Antibody variants against a YdhG-like domain-containing protein

The target is a YdhG-like domain-containing protein from unclassified Microbacteriaceae.

Target sequence: MAAPFLDAEDYLAHQSTDQANALRTLMDAIGESFPELEVTLAWNVPHFRQGKDYVAGLSAAKDWVSFSPWSKKVMGALRDRLAGYSTTENLIRIGLDHSIDTALFIDLVAARLDEIASDSGL

Starting antibody Fv, numbered sequentially along each chain: VH: EVQLEESGPELVKPGASVKISCKASGYDSTLKAMNWLRQKPGQGLEWIGWVNPYKSRYNEKFKDKATLTADTSSSIVYMHLSSLTSDDNAVYFCTRYRFFLNTRYWGEGTLLTVSS VL: DILMTQTPLSLPVSLGDQASISCRSSQSIVDSNGNTLLEWYLQKPGQSPTLLIYKVSNRASGVPDRFSGSGSGTDFTLKISRVEAEDLGVYYCFQSREPPLTFGAGTKLEVK

Structure prediction before any mutation:
Amino acid sequence: MAAPFLDAEDYLAHQSTDQANALRTLMDAIGESFPELEVTLAWNVPHFRQGKDYVAGLSAAKDWVSFSPWSKKVMGALRDRLAGYSTTENLIRIGLDHSIDTALFIDLVAARLDEIASDSGL
Amino acid sequence: EVQLEESGPELVKPGASVKISCKASGYDSTLKAMNWLRQKPGQGLEWIGWVNPYKSRYNEKFKDKATLTADTSSSIVYMHLSSLTSDDNAVYFCTRYRFFLNTRYWGEGTLLTVSS
Amino acid sequence: DILMTQTPLSLPVSLGDQASISCRSSQSIVDSNGNTLLEWYLQKPGQSPTLLIYKVSNRASGVPDRFSGSGSGTDFTLKISRVEAEDLGVYYCFQSREPPLTFGAGTKLEVK
């Protein structure tokens, strides 16, 4: 297991060029769409947070990058748009090409934010 | 790179409403947050709020003055300003942030003049 | 709301002088990663603001090295080592740590 990274930039600096480019593409899209989300490390990988709530988690694997909207319900709600991806109940594996459908991942984050707002009891 | 094109200058009567637009082009930014700022003549900059296709956030000062909307199909965001008075005379800028580049792109500004 | 206080509001200089502009935030603008979200802008007449410095001390691309930013805690400084004619205009400090995003009142750098 790698030593703790300092922050998301440090995490990305320790990945291959292709892994880092894929993660930066996703993280730029999310961060620029939702400017109030904060990026921190949790379990030594990048996470977008709204206060104490996890909104999205991202990590590098050897042959892909992983994205999680931190919600099985959100995964289910956008299931038809995930048909071309390898998924678990809460993870999406994204191949290391540079053609990433960022609109899909922005929609996943938006859905997770709506879920958080509903679950907070107003 | 992103280019932000604002609508042209507006001259309006007191009490009217106006809708100012900001179109993003170049690198795809249709789902990104767009900030709006106001600068009254000879004064500093004030943040009005930001909008994307899903959410908006307003400076409380402007919540009853401005309404921000986004059109994903055209990559245009709008700011509707209501009940205009001479206090609304200003240049209005749209701007968007680049997350890892730590920089912002700015529109050229839209001059709004409310006749007295 | 985070208040950003700039001093001075007007700074007359001779070309070639050093200029120093102060900015103070009413509370911490440090994020959870330890980054201080403080920016400096220059606005020339009739133009949009142009980014000079981000995260206290990092020069934006294309900004001459005569511009430097420093600071700690809630106190920040922009320095221009040798003022040139193209440096004249209004300087703003700005925080992006939390909404509402807020600017200082501006410092007009002008020839005396």

All structures and outcomes here are computed predictions, and none has been checked by experiment.

1. The first variant carries heavy-chain K32Y in CDR-H1 and K55F in CDR-H2. K32 lies against target A29, E32 and S33, and K55 against target L113. Computed binding goes up, making this the running best. Y32 keeps the same neighbors, while F55 spreads over target F34, A110, L113 and D114. A ring probably suits that largely nonpolar patch better than lysine, though either mutation could be responsible.

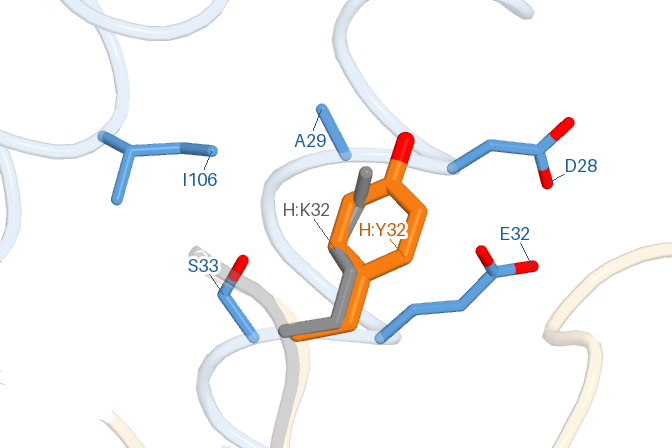
Heavy-chain K32Y beside target A29, E32, S33 and I106, with the old side chain gray, the new one orange and target residues blue. Throughout, dashed lines are the polar contacts of just the one model drawn; some don't hold up in repeat predictions, and the text doesn't count them.

2. Heavy-chain P53K, R57K and F100L come next. P53 has no stable contact, R57 pairs with target E36, and F100 in CDR-H3 covers target E9, L12, R24, M27 and D28. Predicted binding is stronger, and all three are carried forward. K53 grazes target D107, K57 keeps the salt bridge, and L100 retains target R24 and D28. Heavy-chain R98 gains a salt bridge to D28, so better charge pairing may contribute.

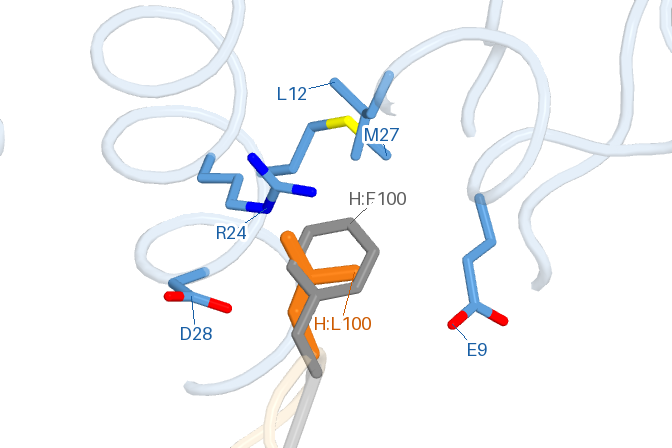
Heavy-chain F100L with target E9, L12, R24, M27 and D28.

3. This variant combines heavy-chain L31F, F55Y and F99Y. L31 rests on target A103 and I106, F55 on target F34 and L113, and F99 among target D28, G31, E32, V39 and F48. It is a far poorer predicted binder than the running best. F31 keeps its contacts and Y55 adds hydrogen bonds, but Y99 holds only G31 and V39. The added hydroxyl may not fit that pocket.

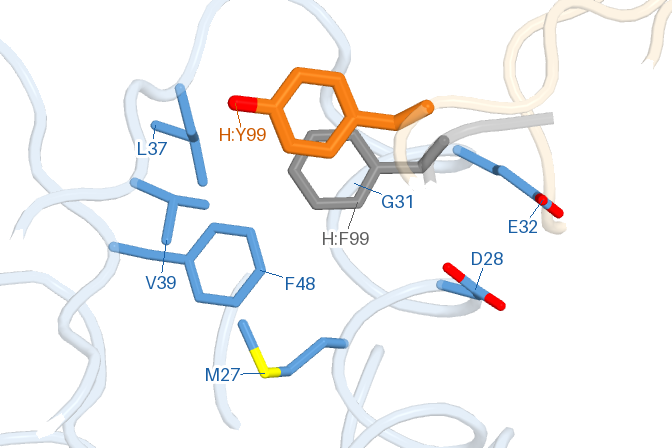
Heavy-chain F99Y among target D28, G31, E32, V39 and F48.

4. Heavy-chain W50H and F99T accompany light-chain S32E. W50 sits on target P35, F99 fills its pocket, and S32 hydrogen-bonds to target E38. Computed binding goes down sharply. No reliable pose emerges, so explanations are tentative: two large rings shrink, and a negative charge is introduced where the serine met a glutamate.

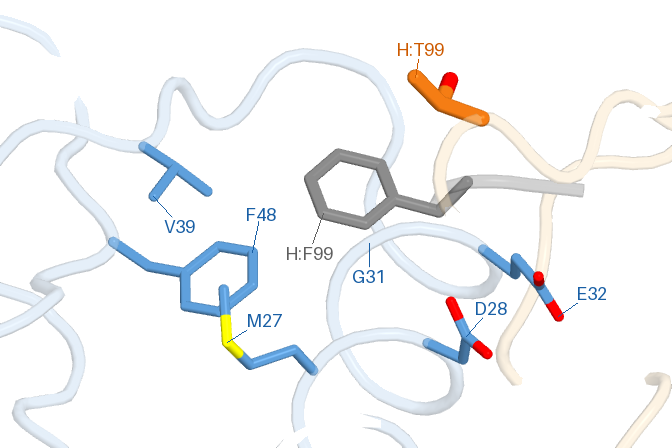
Heavy-chain F99T, superimposed on the earlier design's pose, near target G31, E32, V39 and F48.

5. Heavy-chain L100R joins light-chain S32D and N33F. L100 contacts target R24 and D28, while S32 and N33 hydrogen-bond to target E38 and the V39 backbone, respectively. The combination is computed to be unfavorable. Light-chain D32 and F33 both reach V39, but R100 only skims the target, and heavy-chain R98 loses its bridge to D28. A loosened CDR-H3 may be the cost.

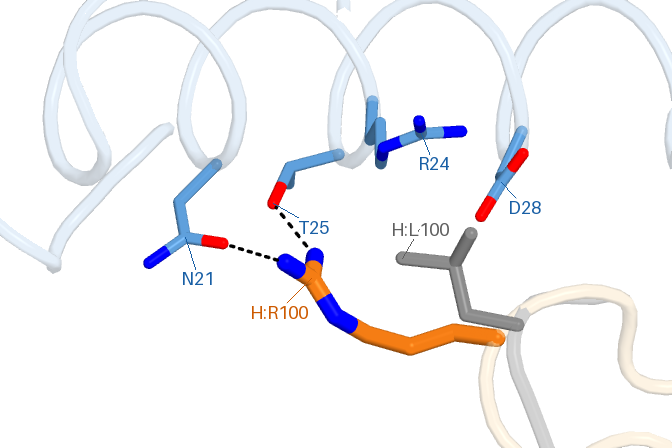
Heavy-chain L100R near target N21, R24, T25 and D28, with the old binder superimposed on the new pose.

6. The mutations are heavy-chain Y32R and F99H. Y32 touches target A29, E32 and I106, and F99 reaches target V39 and F48. Predicted binding is much weaker. Heavy-chain R32 forms a salt bridge to target E32, but heavy-chain R96 loses its own. H99 retains only target G31 and E32, suggesting that a smaller, polar ring cannot fill the pocket.

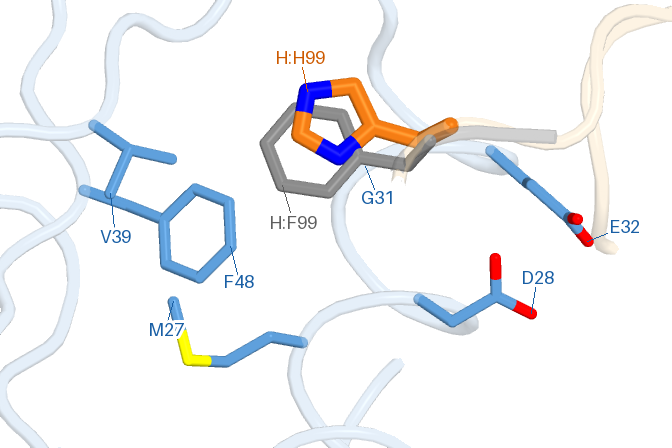
Heavy-chain F99H with target G31, E32, V39 and F48.

7. Heavy-chain Y97R is paired with L100F. Y97 merely brushes target E32, and L100 lies on target R24 and D28. Computed binding is essentially unchanged, and the running best stays. R97 remains peripheral, while F100 regains target E9, L12 and M27. The wider contact brings no evident benefit, unless R97 offsets it.

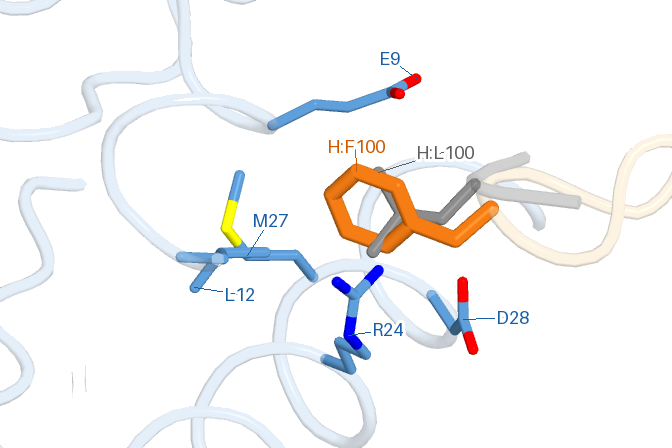
Heavy-chain L100F against target E9, L12, R24, M27 and D28.

8. Heavy-chain Y54V, R96Y and F99L are made together. Y54 covers target F34, I106, D107 and A110 and hydrogen-bonds to D107; R96 pairs with target E32; F99 occupies its pocket. Predicted binding is far weaker, and the complex cannot be modelled with confidence. Removing two rings and a salt bridge at once plausibly leaves too little anchorage.

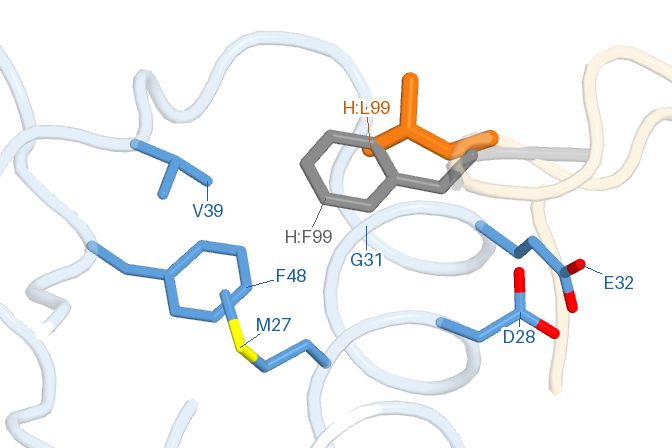
Heavy-chain F99L near target M27, G31, V39 and F48.

9. Heavy-chain Y32F and F99N come with light-chain D31E. Y32 contacts target A29, E32 and I106, F99 reaches target V39 and F48, and D31 grazes target E38. This is a poorer predicted binder. F32 keeps the tyrosine's contacts, but N99 touches only target D28 and E32, and light-chain E31 presses against the like-charged E38. Lost nonpolar packing and repulsion may both count.

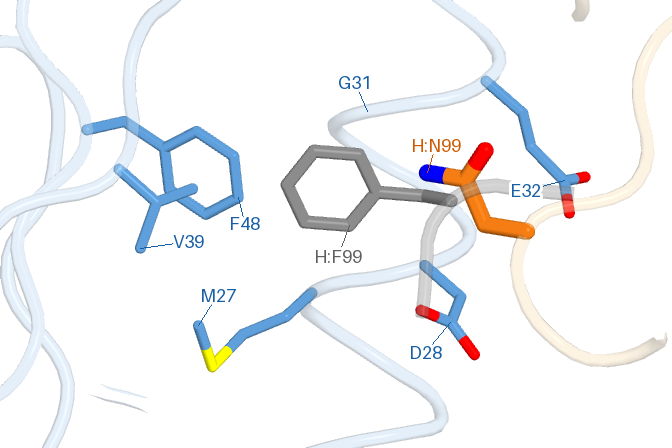
Heavy-chain F99N among target D28, E32, V39 and F48.

10. Heavy-chain M34I and L101K are combined with light-chain S96F. None of the original residues contacts the target consistently. The set is computed to be favorable and becomes the running best. K101, in CDR-H3, forms a salt bridge with target D28, the likeliest source of the gain. I34 and F96 make no lasting contact, though indirect effects are possible.

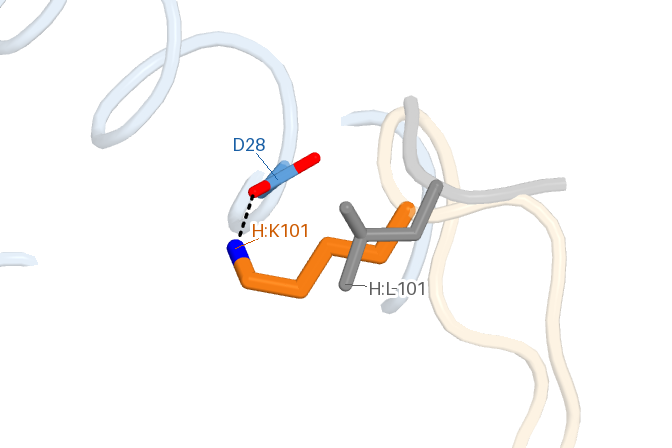
Heavy-chain L101K beside target D28.

11. Light-chain R97K and P99I alter CDR-L3, where R97 pairs with target E38 and P99 brushes target E36. Predicted binding holds about level, so neither mutation is kept. K97 gives up the salt bridge and I99 stays marginal, while heavy-chain W50 gains a hydrogen bond to E36. These shifts may cancel out.

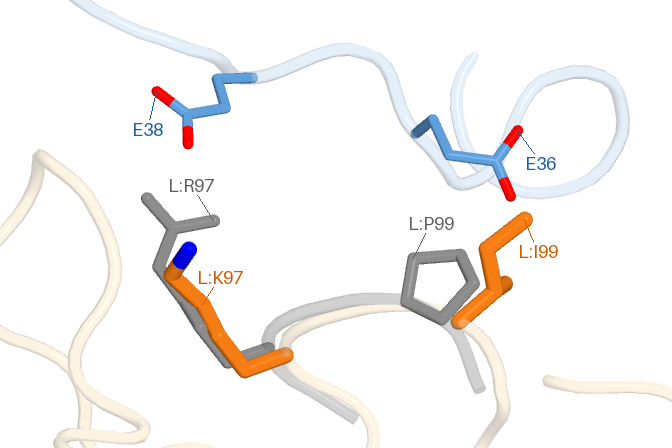
Light-chain R97K and P99I near target E36 and E38.

12. Heavy-chain R98N and F99T join light-chain S32I. R98 pairs with target E32, F99 now also touches target M27, and S32 hydrogen-bonds to target E38. Computed binding goes down steeply. N98 loses the salt bridge, T99 keeps only target D28 and E32, and light-chain I32 lacks the serine's hydrogen bond. Heavy-chain L100 also lets go of target R24, suggesting a broadly weakened CDR-H3 grip.

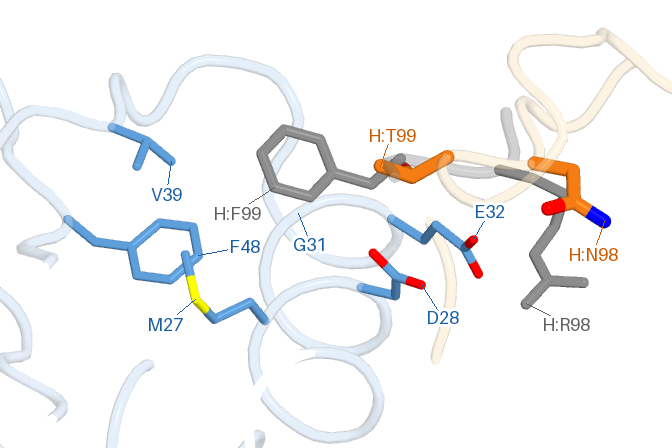
Heavy-chain F99T and R98N with target M27, D28, E32, V39 and F48.

13. This variant has heavy-chain Y54V, R98N and L100H. Y54 spans target F34, I106, D107 and A110, R98 pairs with target E32, and L100 meets target R24 and D28. It is a much poorer predicted binder, with no dependable pose. F99 is intact, so it apparently cannot make up for these combined changes.

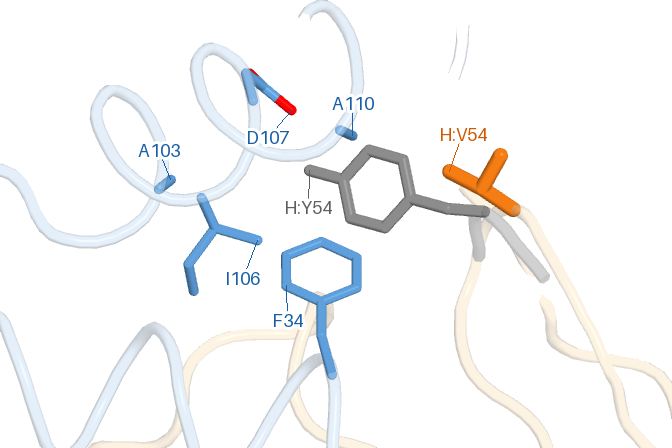
Heavy-chain Y54V, superimposed on the earlier design's pose, near target F34, I106, D107 and A110.

14. Heavy-chain N52S, F55K and R98K follow. N52 hydrogen-bonds to the target S33 backbone, F55 lies on target F34 and L113, and R98 pairs with target E32. They are computed to be strongly unfavorable. K98 preserves the salt bridge, but S52 loses the hydrogen bond, K55 leaves L113, and heavy-chain K53 loses a bridge to target D107. A weaker hold by CDR-H2 is the likely reason.

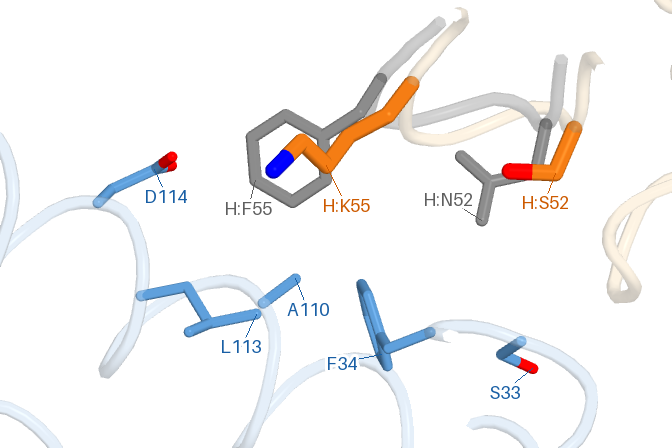
Heavy-chain F55K and N52S near target S33, F34, A110 and L113.

15. Heavy-chain Y54R and Y97F accompany light-chain I29L. Y54 packs against target F34, I106, D107 and A110, Y97 grazes target E32, and I29 has no stable contact. Predicted binding is far weaker. F97 and L29 change little, whereas R54 keeps only A110 and pairs with target D114. That salt bridge probably cannot replace the ring's packing and its hydrogen bond to D107.

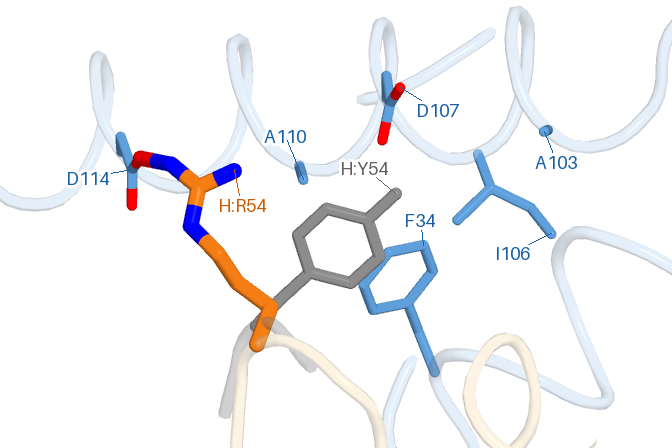
Heavy-chain Y54R with target F34, I106, D107, A110 and D114.

16. Heavy-chain Y32K, K57R and L100F restore starting residues. Y32 touches target E32 and I106, K57 target E36, and L100 target R24 and D28. Computed binding goes down. K32 and R57 form salt bridges and F100 widens its contact, but K32 misses I106 and heavy-chain K101 loses target D28. Those losses may outweigh the additions.

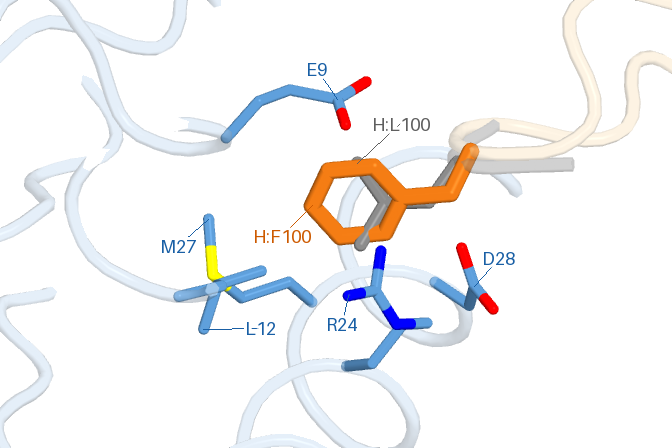
Heavy-chain L100F beside target E9, L12, R24, M27 and D28.

The overall best is variant 10, a far better predicted binder than the start, with a confidently modelled interface. It carries heavy-chain K32Y, M34I, P53K, K55F, R57K, F100L and L101K, plus light-chain S96F.

Final sequence: VH: EVQLEESGPELVKPGASVKISCKASGYDSTLYAINWLRQKPGQGLEWIGWVNKYFSKYNEKFKDKATLTADTSSSIVYMHLSSLTSDDNAVYFCTRYRFLKNTRYWGEGTLLTVSS VL: DILMTQTPLSLPVSLGDQASISCRSSQSIVDSNGNTLLEWYLQKPGQSPTLLIYKVSNRASGVPDRFSGSGSGTDFTLKISRVEAEDLGVYYCFQFREPPLTFGAGTKLEVK

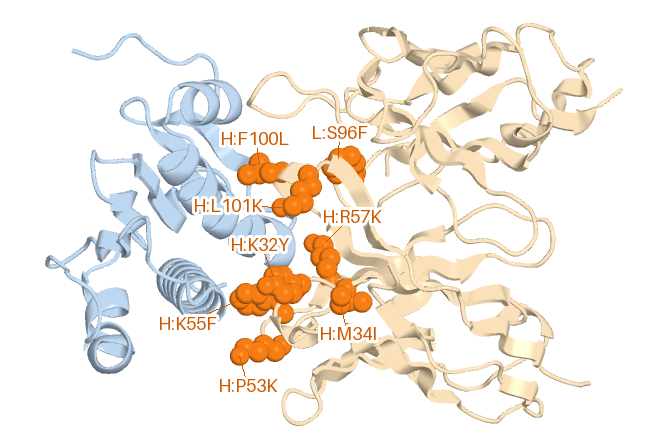
The final complex, with the target pale blue, the binder pale orange and side chains that differ from the start as orange spheres.

Against this target, the predictions favor aromatic side chains on the nonpolar patches, although no mutation is tested alone. Heavy-chain F99 fills the pocket around target M27, G31, V39 and F48, and heavy-chain Y54 covers target F34, I106 and A110; every variant replacing either fares worse. Heavy-chain Y32 near target I106 and F55 on target L113 are also preferred, while leucine suffices at heavy-chain 100.

Around these, the predictions favor positive charges facing the target's acids: heavy-chain R96 and R98 at E32, K101 at D28 and K53 at D107. They also favor keeping the hydrogen bonds from heavy-chain N52 and light-chain S32 and N33. They disfavor acidic residues near target E38, smaller or more polar residues at heavy-chain 99, and trading the rings at heavy-chain 32 or 54 for salt bridges.